A glutamate on a strand of Cas2, the CRISPR-associated endoribonuclease from Betaproteobacteria, sits among nonpolar neighbors and forms several hydrogen bonds with the starting nanobody. All structures and binding effects described here are computed, and none is measured.

Target: MSSLVVLAYDIADDRRRRRAARLCEQRMMRVQESVFEAWLTPAELQRLLDNLHAEIDPHADQIRAYTLNLRDFGRRQVLGAMPAAAPVEDYYLC

Starting nanobody: DVQLVESGGGLVQAGGSLGLSCAASGTNLFMFDVGWYRQAPGKQREMVATSDSGGTTTYADSAKGRFTISRDNAKNTVYLQMNSLKPEDTAVYYCNYRYQGLLAGVRDYWGQGTQVTVSS

The two are predicted to dock like this:
Amino acid sequence: MSSLVVLAYDIADDRRRRRAARLCEQRMMRVQESVFEAWLTPAELQRLLDNLHAEIDPHADQIRAYTLNLRDFGRRQVLGAMPAAAPVEDYYLC
Amino acid sequence: DVQLVESGGGLVQAGGSLGLSCAASGTNLFMFDVGWYRQAPGKQREMVATSDSGGTTTYADSAKGRFTISRDNAKNTVYLQMNSLKPEDTAVYYCNYRYQGLLAGVRDYWGQGTQVTVSS
Repeated sequence: MSSLVVLAYDIADDRRRRRAARLCEQRMMRVQESVFEAWLTPAELQRLLDNLHAEIDPHADQIRAYTLNLRDFGRRQVLGAMPAAAPVEDYYLC
Repeated sequence: DVQLVESGGGLVQAGGSLGLSCAASGTNLFMFDVGWYRQAPGKQREMVATSDSGGTTTYADSAKGRFTISRDNAKNTVYLQMNSLKPEDTAVYYCNYRYQGLLAGVRDYWGQGTQVTVSS
């Protein structure tokens, strides 16, 4: 069963950071410079974390992953105005 | 950056078969719910088949037993195999990739469409 995973990293070294980003981009959508999200099963998340662990320096780098089940995802609240010229398909807010 | 290209449409006789494909670029298929929709002239676009990111498929009643949606994440492509085609299946067929995210919001991508025409 998939859950929504938000993954963020803090990796200062350019080479390690680029490698981590490439791994994340294979399985996740980048939403900020160092923040990714995707619907992942526990097995998929574990494989990604294992791959990332092999690429980071555990004494210098941090990776955080947060998992939301479908119920918690459904309780999200969205505020903001949609510009008339920019259609937004946010009807999944339930 | 995200583009979807449908192919495989054309003219086919009633009772025949046709396979549609939809190749994606600029994103990865595995994260999306995917679907095929169709629109006949003067009618609203309707769902034909969907496959969520977990592999669960749903079909419109008009398509059940005749159409099969599948995906190949390695080729970044989704397919619709259409068998036992009828004239009422005539429409422009669109593929749809949809991602419902938290920080990403809703990402909803459509192809240009491919014409399927089923003759008597």

Numbering runs sequentially along each chain, with no antibody scheme. The glutamate is target E37, and it bonds to the side chain of binder Y99 and the backbone of L102, L103 and A104, all in CDR3. Binder CDR1 lies against target residues 25 to 29. Every mutation is in the binder, and each mutant is compared with the parent, the best design so far.

What does L102M do in CDR3?

Result: It is predicted to weaken binding. Leucine nestles against target L4, L68, F73 and R76, while the mutant has no reliable placement. Methionine is also nonpolar, but its flexible, unbranched chain may fill this pocket less well.

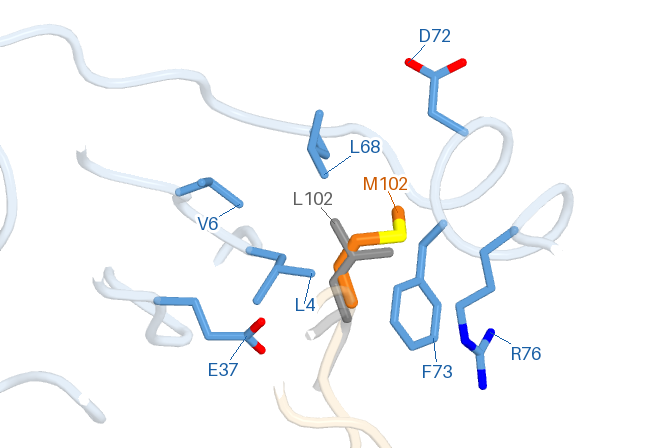
L102M near target L4, L68 and F73, with the old side chain gray, the new one orange and target residues blue. Here and below, any dashes link polar atoms that lie close in one sampled model; the text counts only contacts that most of the models share.

How does F32S in CDR1 fare together with Y99A?

Result: The modelled interaction gets weaker. Binder F32 only grazes target M29, but Y99 covers target M29, E37 and W39. Removing both rings leaves the docking uncertain, with Y99 the likelier cause.

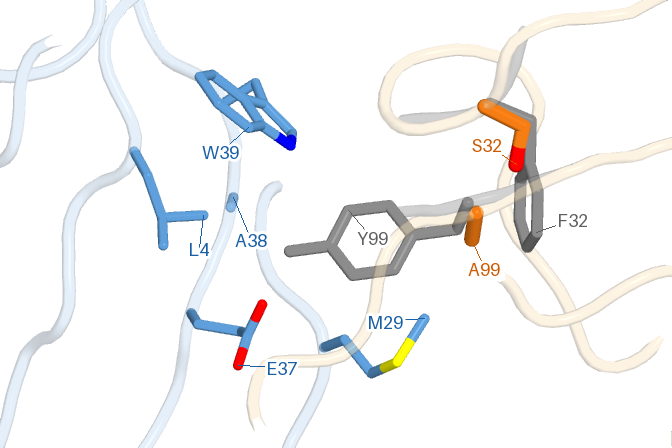
Y99A and F32S on the parent's pose, near target M29, E37 and W39.

What follows from L102Y?

Result: This mutation is computed to be unfavorable, and no clear binding mode emerges. A rigid ring with a polar tip may suit the pocket at target L4 and F73 less well than leucine.

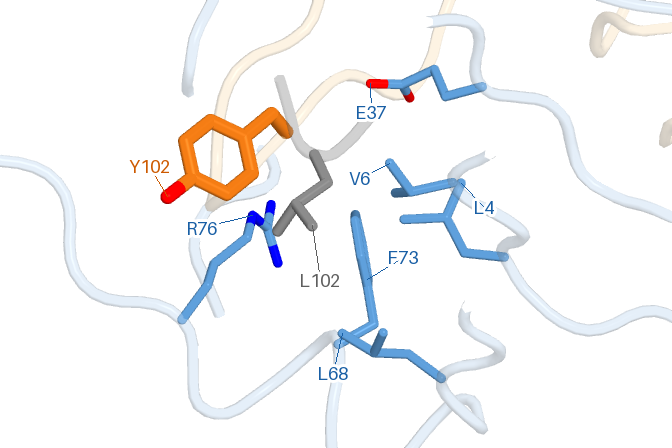
L102Y on the parent's pose, near target L4, L68 and F73.

What about N28G, R98S and Y99T?

Result: Predicted binding weakens, and the placement is unsure. Glycine lacks the amide that binder N28 offers the backbone of target E25, and threonine cannot span the surface Y99 covers. Binder R98 has little contact to lose.

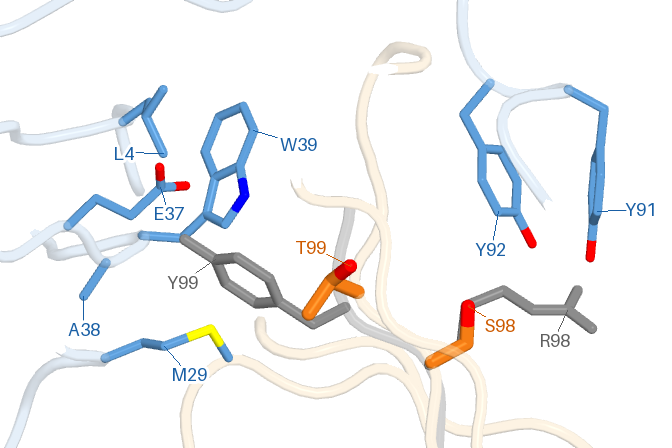
Y99T and R98S on the parent's pose, near target E37, W39 and Y92.

How do R98W, Y99N and R107M act together?

Result: They are computed to be unfavorable. Binder Y99 and R107 both rest on target M29, so that patch has two partners replaced at once. With no dependable pose, the tryptophan's own effect is unknown.

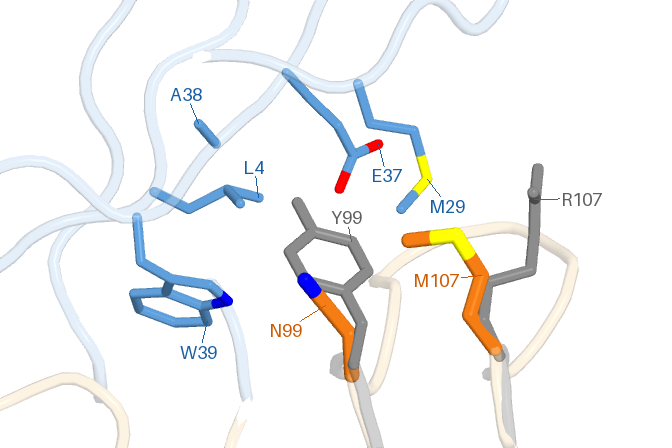
Y99N and R107M on the parent's pose, near target M29 and E37.

What does A104H do?

Result: The modelled interaction gets weaker. Alanine lies against target E37 and bonds to it through the backbone. The mutant's position is unresolved, perhaps because an imidazole crowds this close approach.

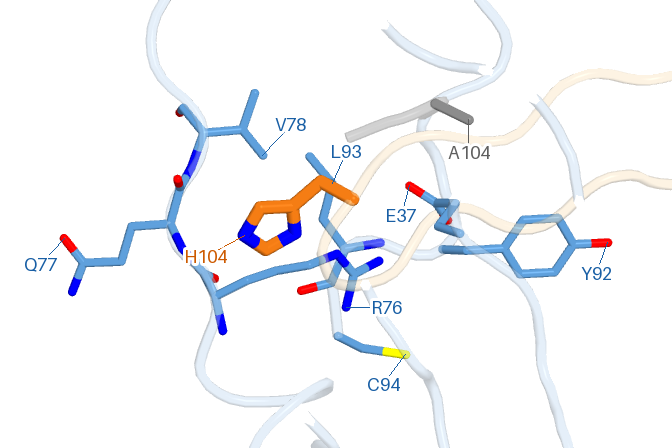
A104H on the parent's pose, near target E37 and R76.

What comes of N28Y, Y99M and L103R?

Result: The trio is predicted to weaken binding, and the fit is uncertain. It removes the amide that bonds to target E25 and the ring over target W39, and puts a charge where leucine meets nonpolar target V31. Any of these could matter.

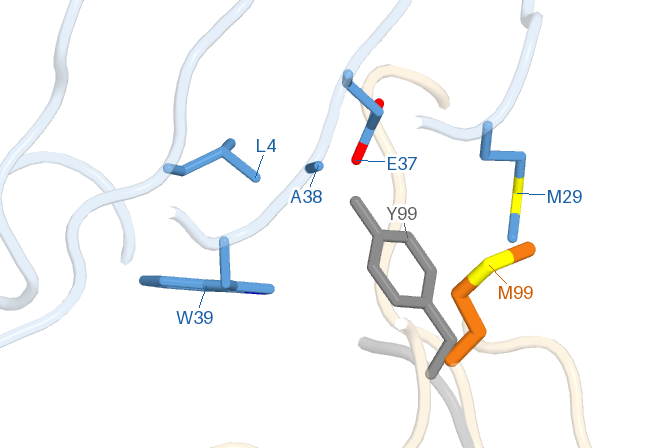
Y99M on the parent's pose, near target M29, E37 and W39.

How does Y99N fare with G101Q?

Result: The pair is computed to be unfavorable, with no settled pose. Asparagine can hydrogen-bond but lacks tyrosine's broad face. Binder G101 skims target E37, F73 and R76, where glutamine may lack room.

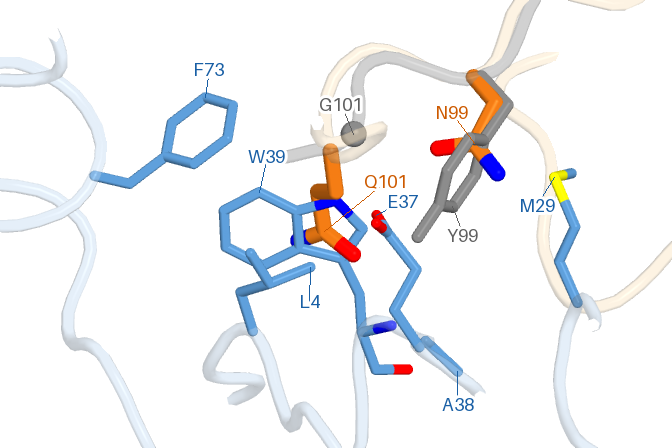
Y99N and G101Q on the parent's pose, near target E37, W39 and F73.

What does R98F do alone?

Result: It is predicted to strengthen binding, and this mutant becomes the parent. Arginine only brushes target Y92 and phenylalanine makes no lasting contact, so direct contacts do not explain the gain. The binder does shift on the target.

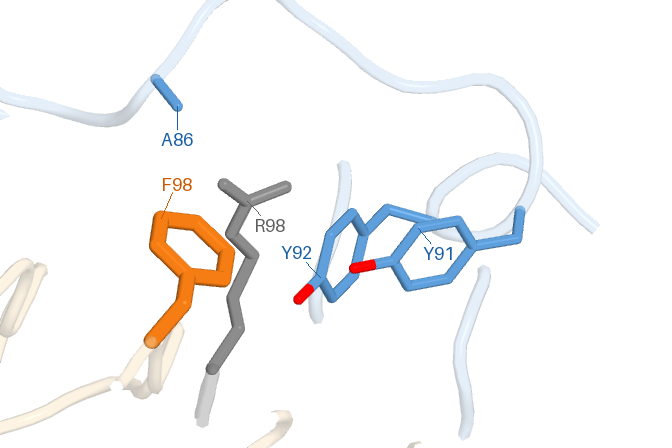
R98F near target A86, Y91 and Y92.

What follows from F30I with Y99V?

Result: The modelled interaction gets much weaker, and the docking is unclear. Binder F30 leans on target Q26 and R27, and Y99 on target M29, E37 and W39. Shorter, branched side chains probably cover less of these surfaces.

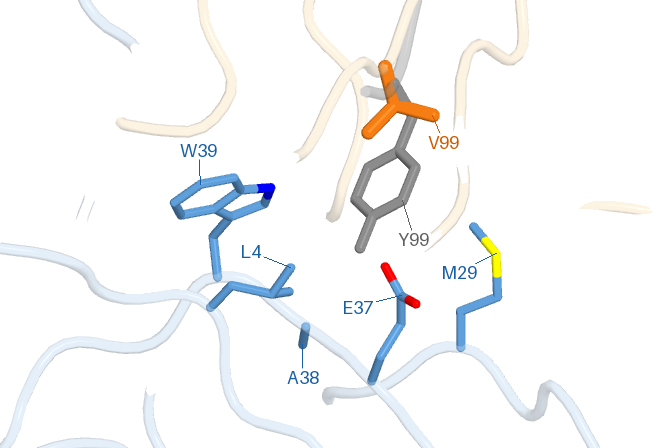
Y99V on the parent's pose, near target M29, E37 and W39.

What about Y99M, V106N and R107K?

Result: These are computed to be strongly unfavorable, leaving no trustworthy pose. Binder V106 has no regular contact, so suspicion falls on the two partners of target M29. Lysine preserves the charge at 107, but methionine gives up the ring at 99.

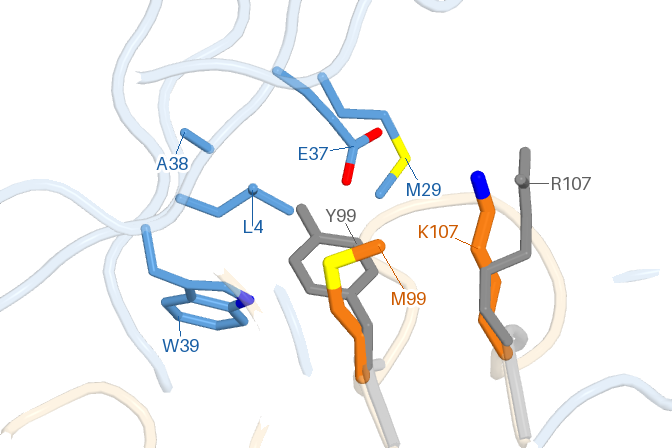
Y99M and R107K on the parent's pose, near target M29 and W39.

How do A104K and R107D fare?

Result: Predicted binding weakens sharply, and the placement is doubtful. Lysine could in principle pair with target E37, yet may be too bulky where alanine fits. Aspartate shortens the side chain on target M29 and brings negative charge toward E37.

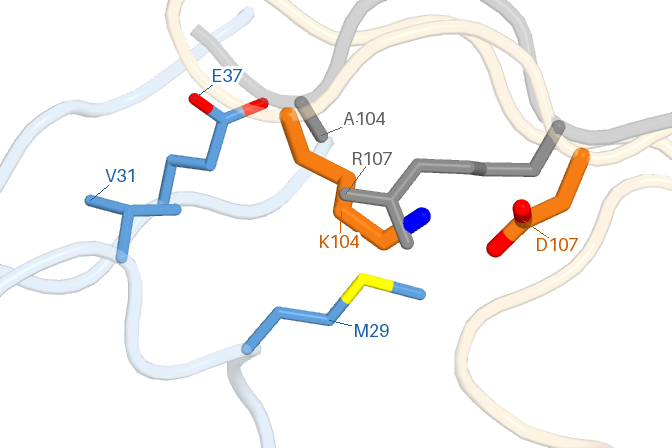
A104K and R107D near target M29, V31 and E37.

What do L102I and L103T do together?

Result: The modelled interaction gets far weaker, with no clear pose. Both leucines bond to target E37 through the backbone. Isoleucine stays nonpolar, whereas threonine offers target V31 a smaller, more polar partner, which may be the costlier change.

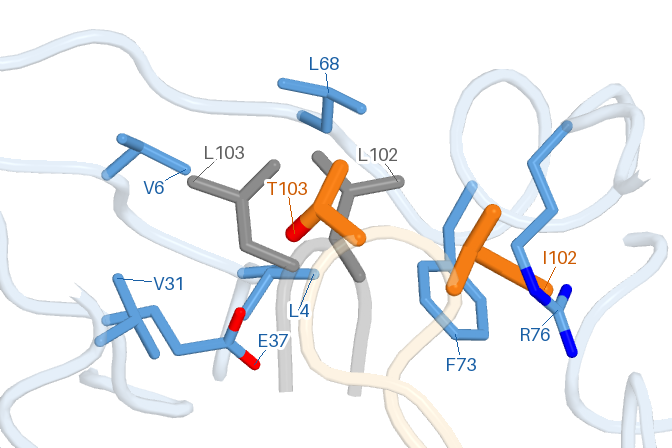
L102I and L103T on the parent's pose, near target L4, V31 and E37.

What comes of F30R, Y99F and L102I?

Result: The combination is predicted to strengthen binding and becomes the parent. Binder R30 gives up target Q26 but adds a backbone hydrogen bond to target R27. Binder F99 loses the hydroxyl bond to target E37, yet keeps the ring's contacts and adds A38. Binder I102 retains target L4 and E37, trading F73 and R76 for L68, L70 and M82.

The pose also moves: binder D33 and D52 form salt bridges with target R75, binder S53 hydrogen-bonds to it, and A104 stops packing on target E37. No single mutation can take the credit.

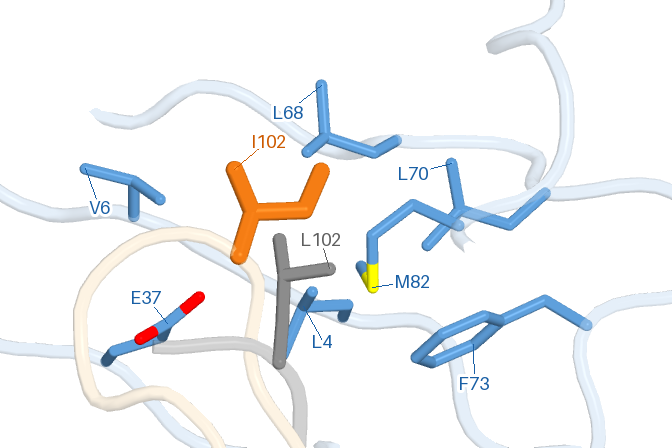
L102I near target L4, L68, L70 and M82.

What does S53Y do in CDR2?

Result: It is computed to be unfavorable. Tyrosine hydrogen-bonds to target S2 and lies against S2, W39 and R75, but serine's bond to R75 is gone. The added surface apparently fails to make up for it.

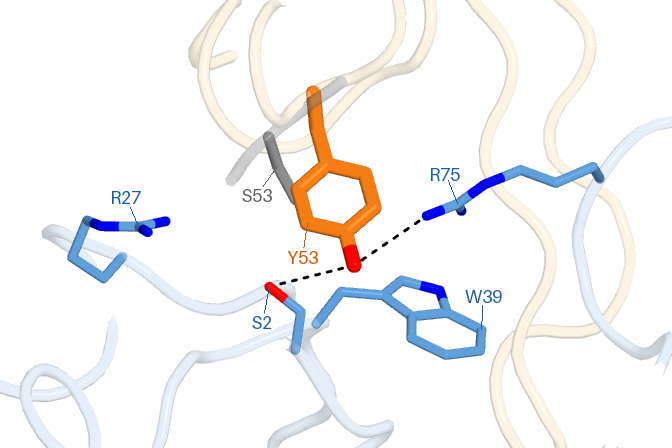
S53Y near target S2, W39 and R75.

How does D33P fare with F98I?

Result: The pair is predicted to weaken binding greatly, and the docking becomes uncertain. Proline cannot form aspartate's salt bridge with target R75. Isoleucine lacks the flat face of binder F98, which in this parent rests on target R75 and R76.

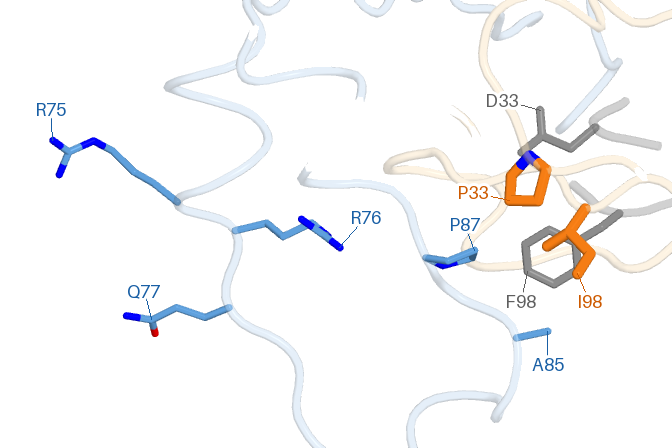
F98I and D33P near target R75 and R76.

What about M31Y with G101N?

Result: The modelled interaction gets much weaker, with no reliable placement. Binder M31 fits against target M28 and M29, while G101 passes lightly by target L4, E37 and M82. Either larger side chain could crowd its surroundings.

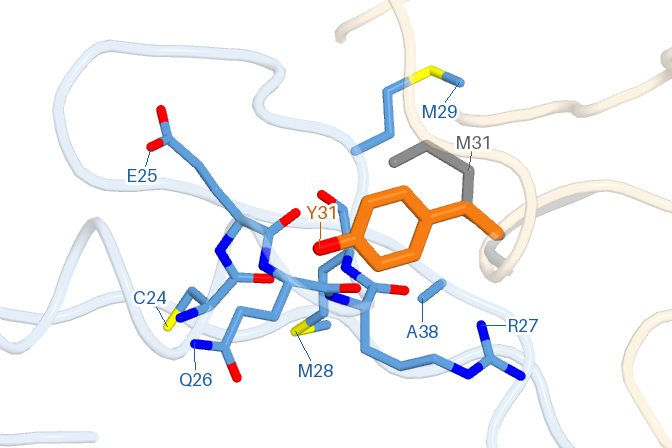
M31Y on the parent's pose, near target R27, M28 and M29.

What follows from F32T, N96Y and F99W?

Result: They are computed to be highly unfavorable, and the pose is unresolved. Threonine removes a ring from target M29, and tyrosine replaces the amide bonded to target R76. Tryptophan stays aromatic but may be too large for the space beside target W39.

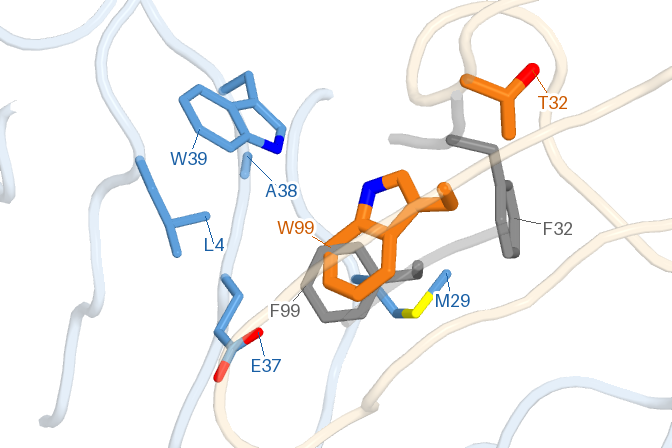
F99W and F32T near target M29, A38 and W39.

What do V34R in CDR1 and G54S in CDR2 do?

Result: Together they are predicted to strengthen binding, and both are kept. Binder position 34 has no stable contact before or after. Glycine merely grazes target S2, whereas serine hydrogen-bonds to target R27 and E44, making it the likelier contributor. Binder N28 regains the backbone of target E25 and M31 reaches target R27. Binder R30 loses its backbone bond to R27, and S53 its bond to target R75.

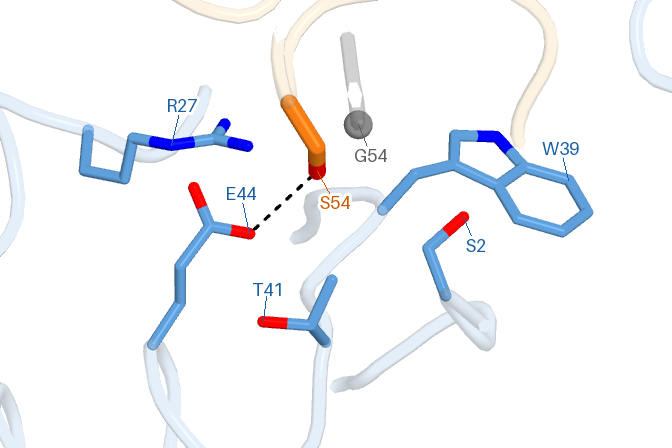
G54S near target R27 and E44.

This mutant is the best overall, with much stronger predicted binding than the start and a confidently modelled interface. It carries F30R, V34R, G54S, R98F, Y99F and L102I.

Final nanobody: DVQLVESGGGLVQAGGSLGLSCAASGTNLRMFDRGWYRQAPGKQREMVATSDSSGTTTYADSAKGRFTISRDNAKNTVYLQMNSLKPEDTAVYYCNYFFQGILAGVRDYWGQGTQVTVSS

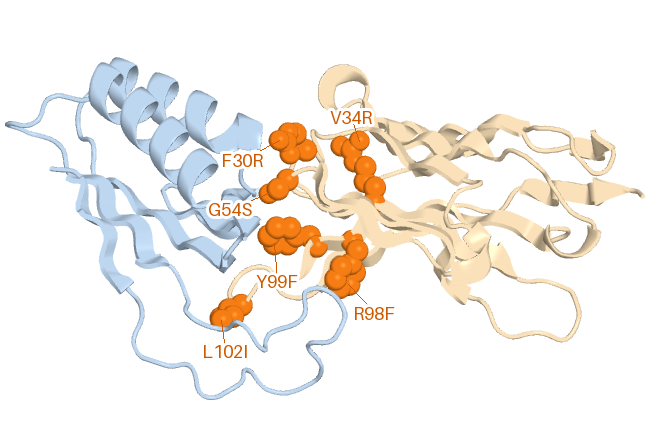
The final complex, with the target pale blue, the binder pale orange and side chains that differ from the start as orange spheres.

The predictions favor a CDR3 whose backbone at 102 to 104 bonds to target E37, and at 100 to target W39. They favor a phenyl ring at 99 over target M29 and W39, with its hydroxyl dispensable. Leucine or isoleucine suits 102, facing target L4 and F73, and leucine suits 103, facing target V31. Binder M31, F32 and R107 complete the cover of target M29.

Around this core, binder N28 bonds to target E25, and serines at 53 and 54 bond to target R27. Binder R30 pairs with target E44, despite the like charge of R27 nearby. Binder N96, F98 and D108 hold target R76.

The predictions disfavor methionine or tyrosine at 102, histidine at 104 and tyrosine at 53. Losing the ring at 99 or enlarging G101 also looks costly, though those mutations appear only in combinations.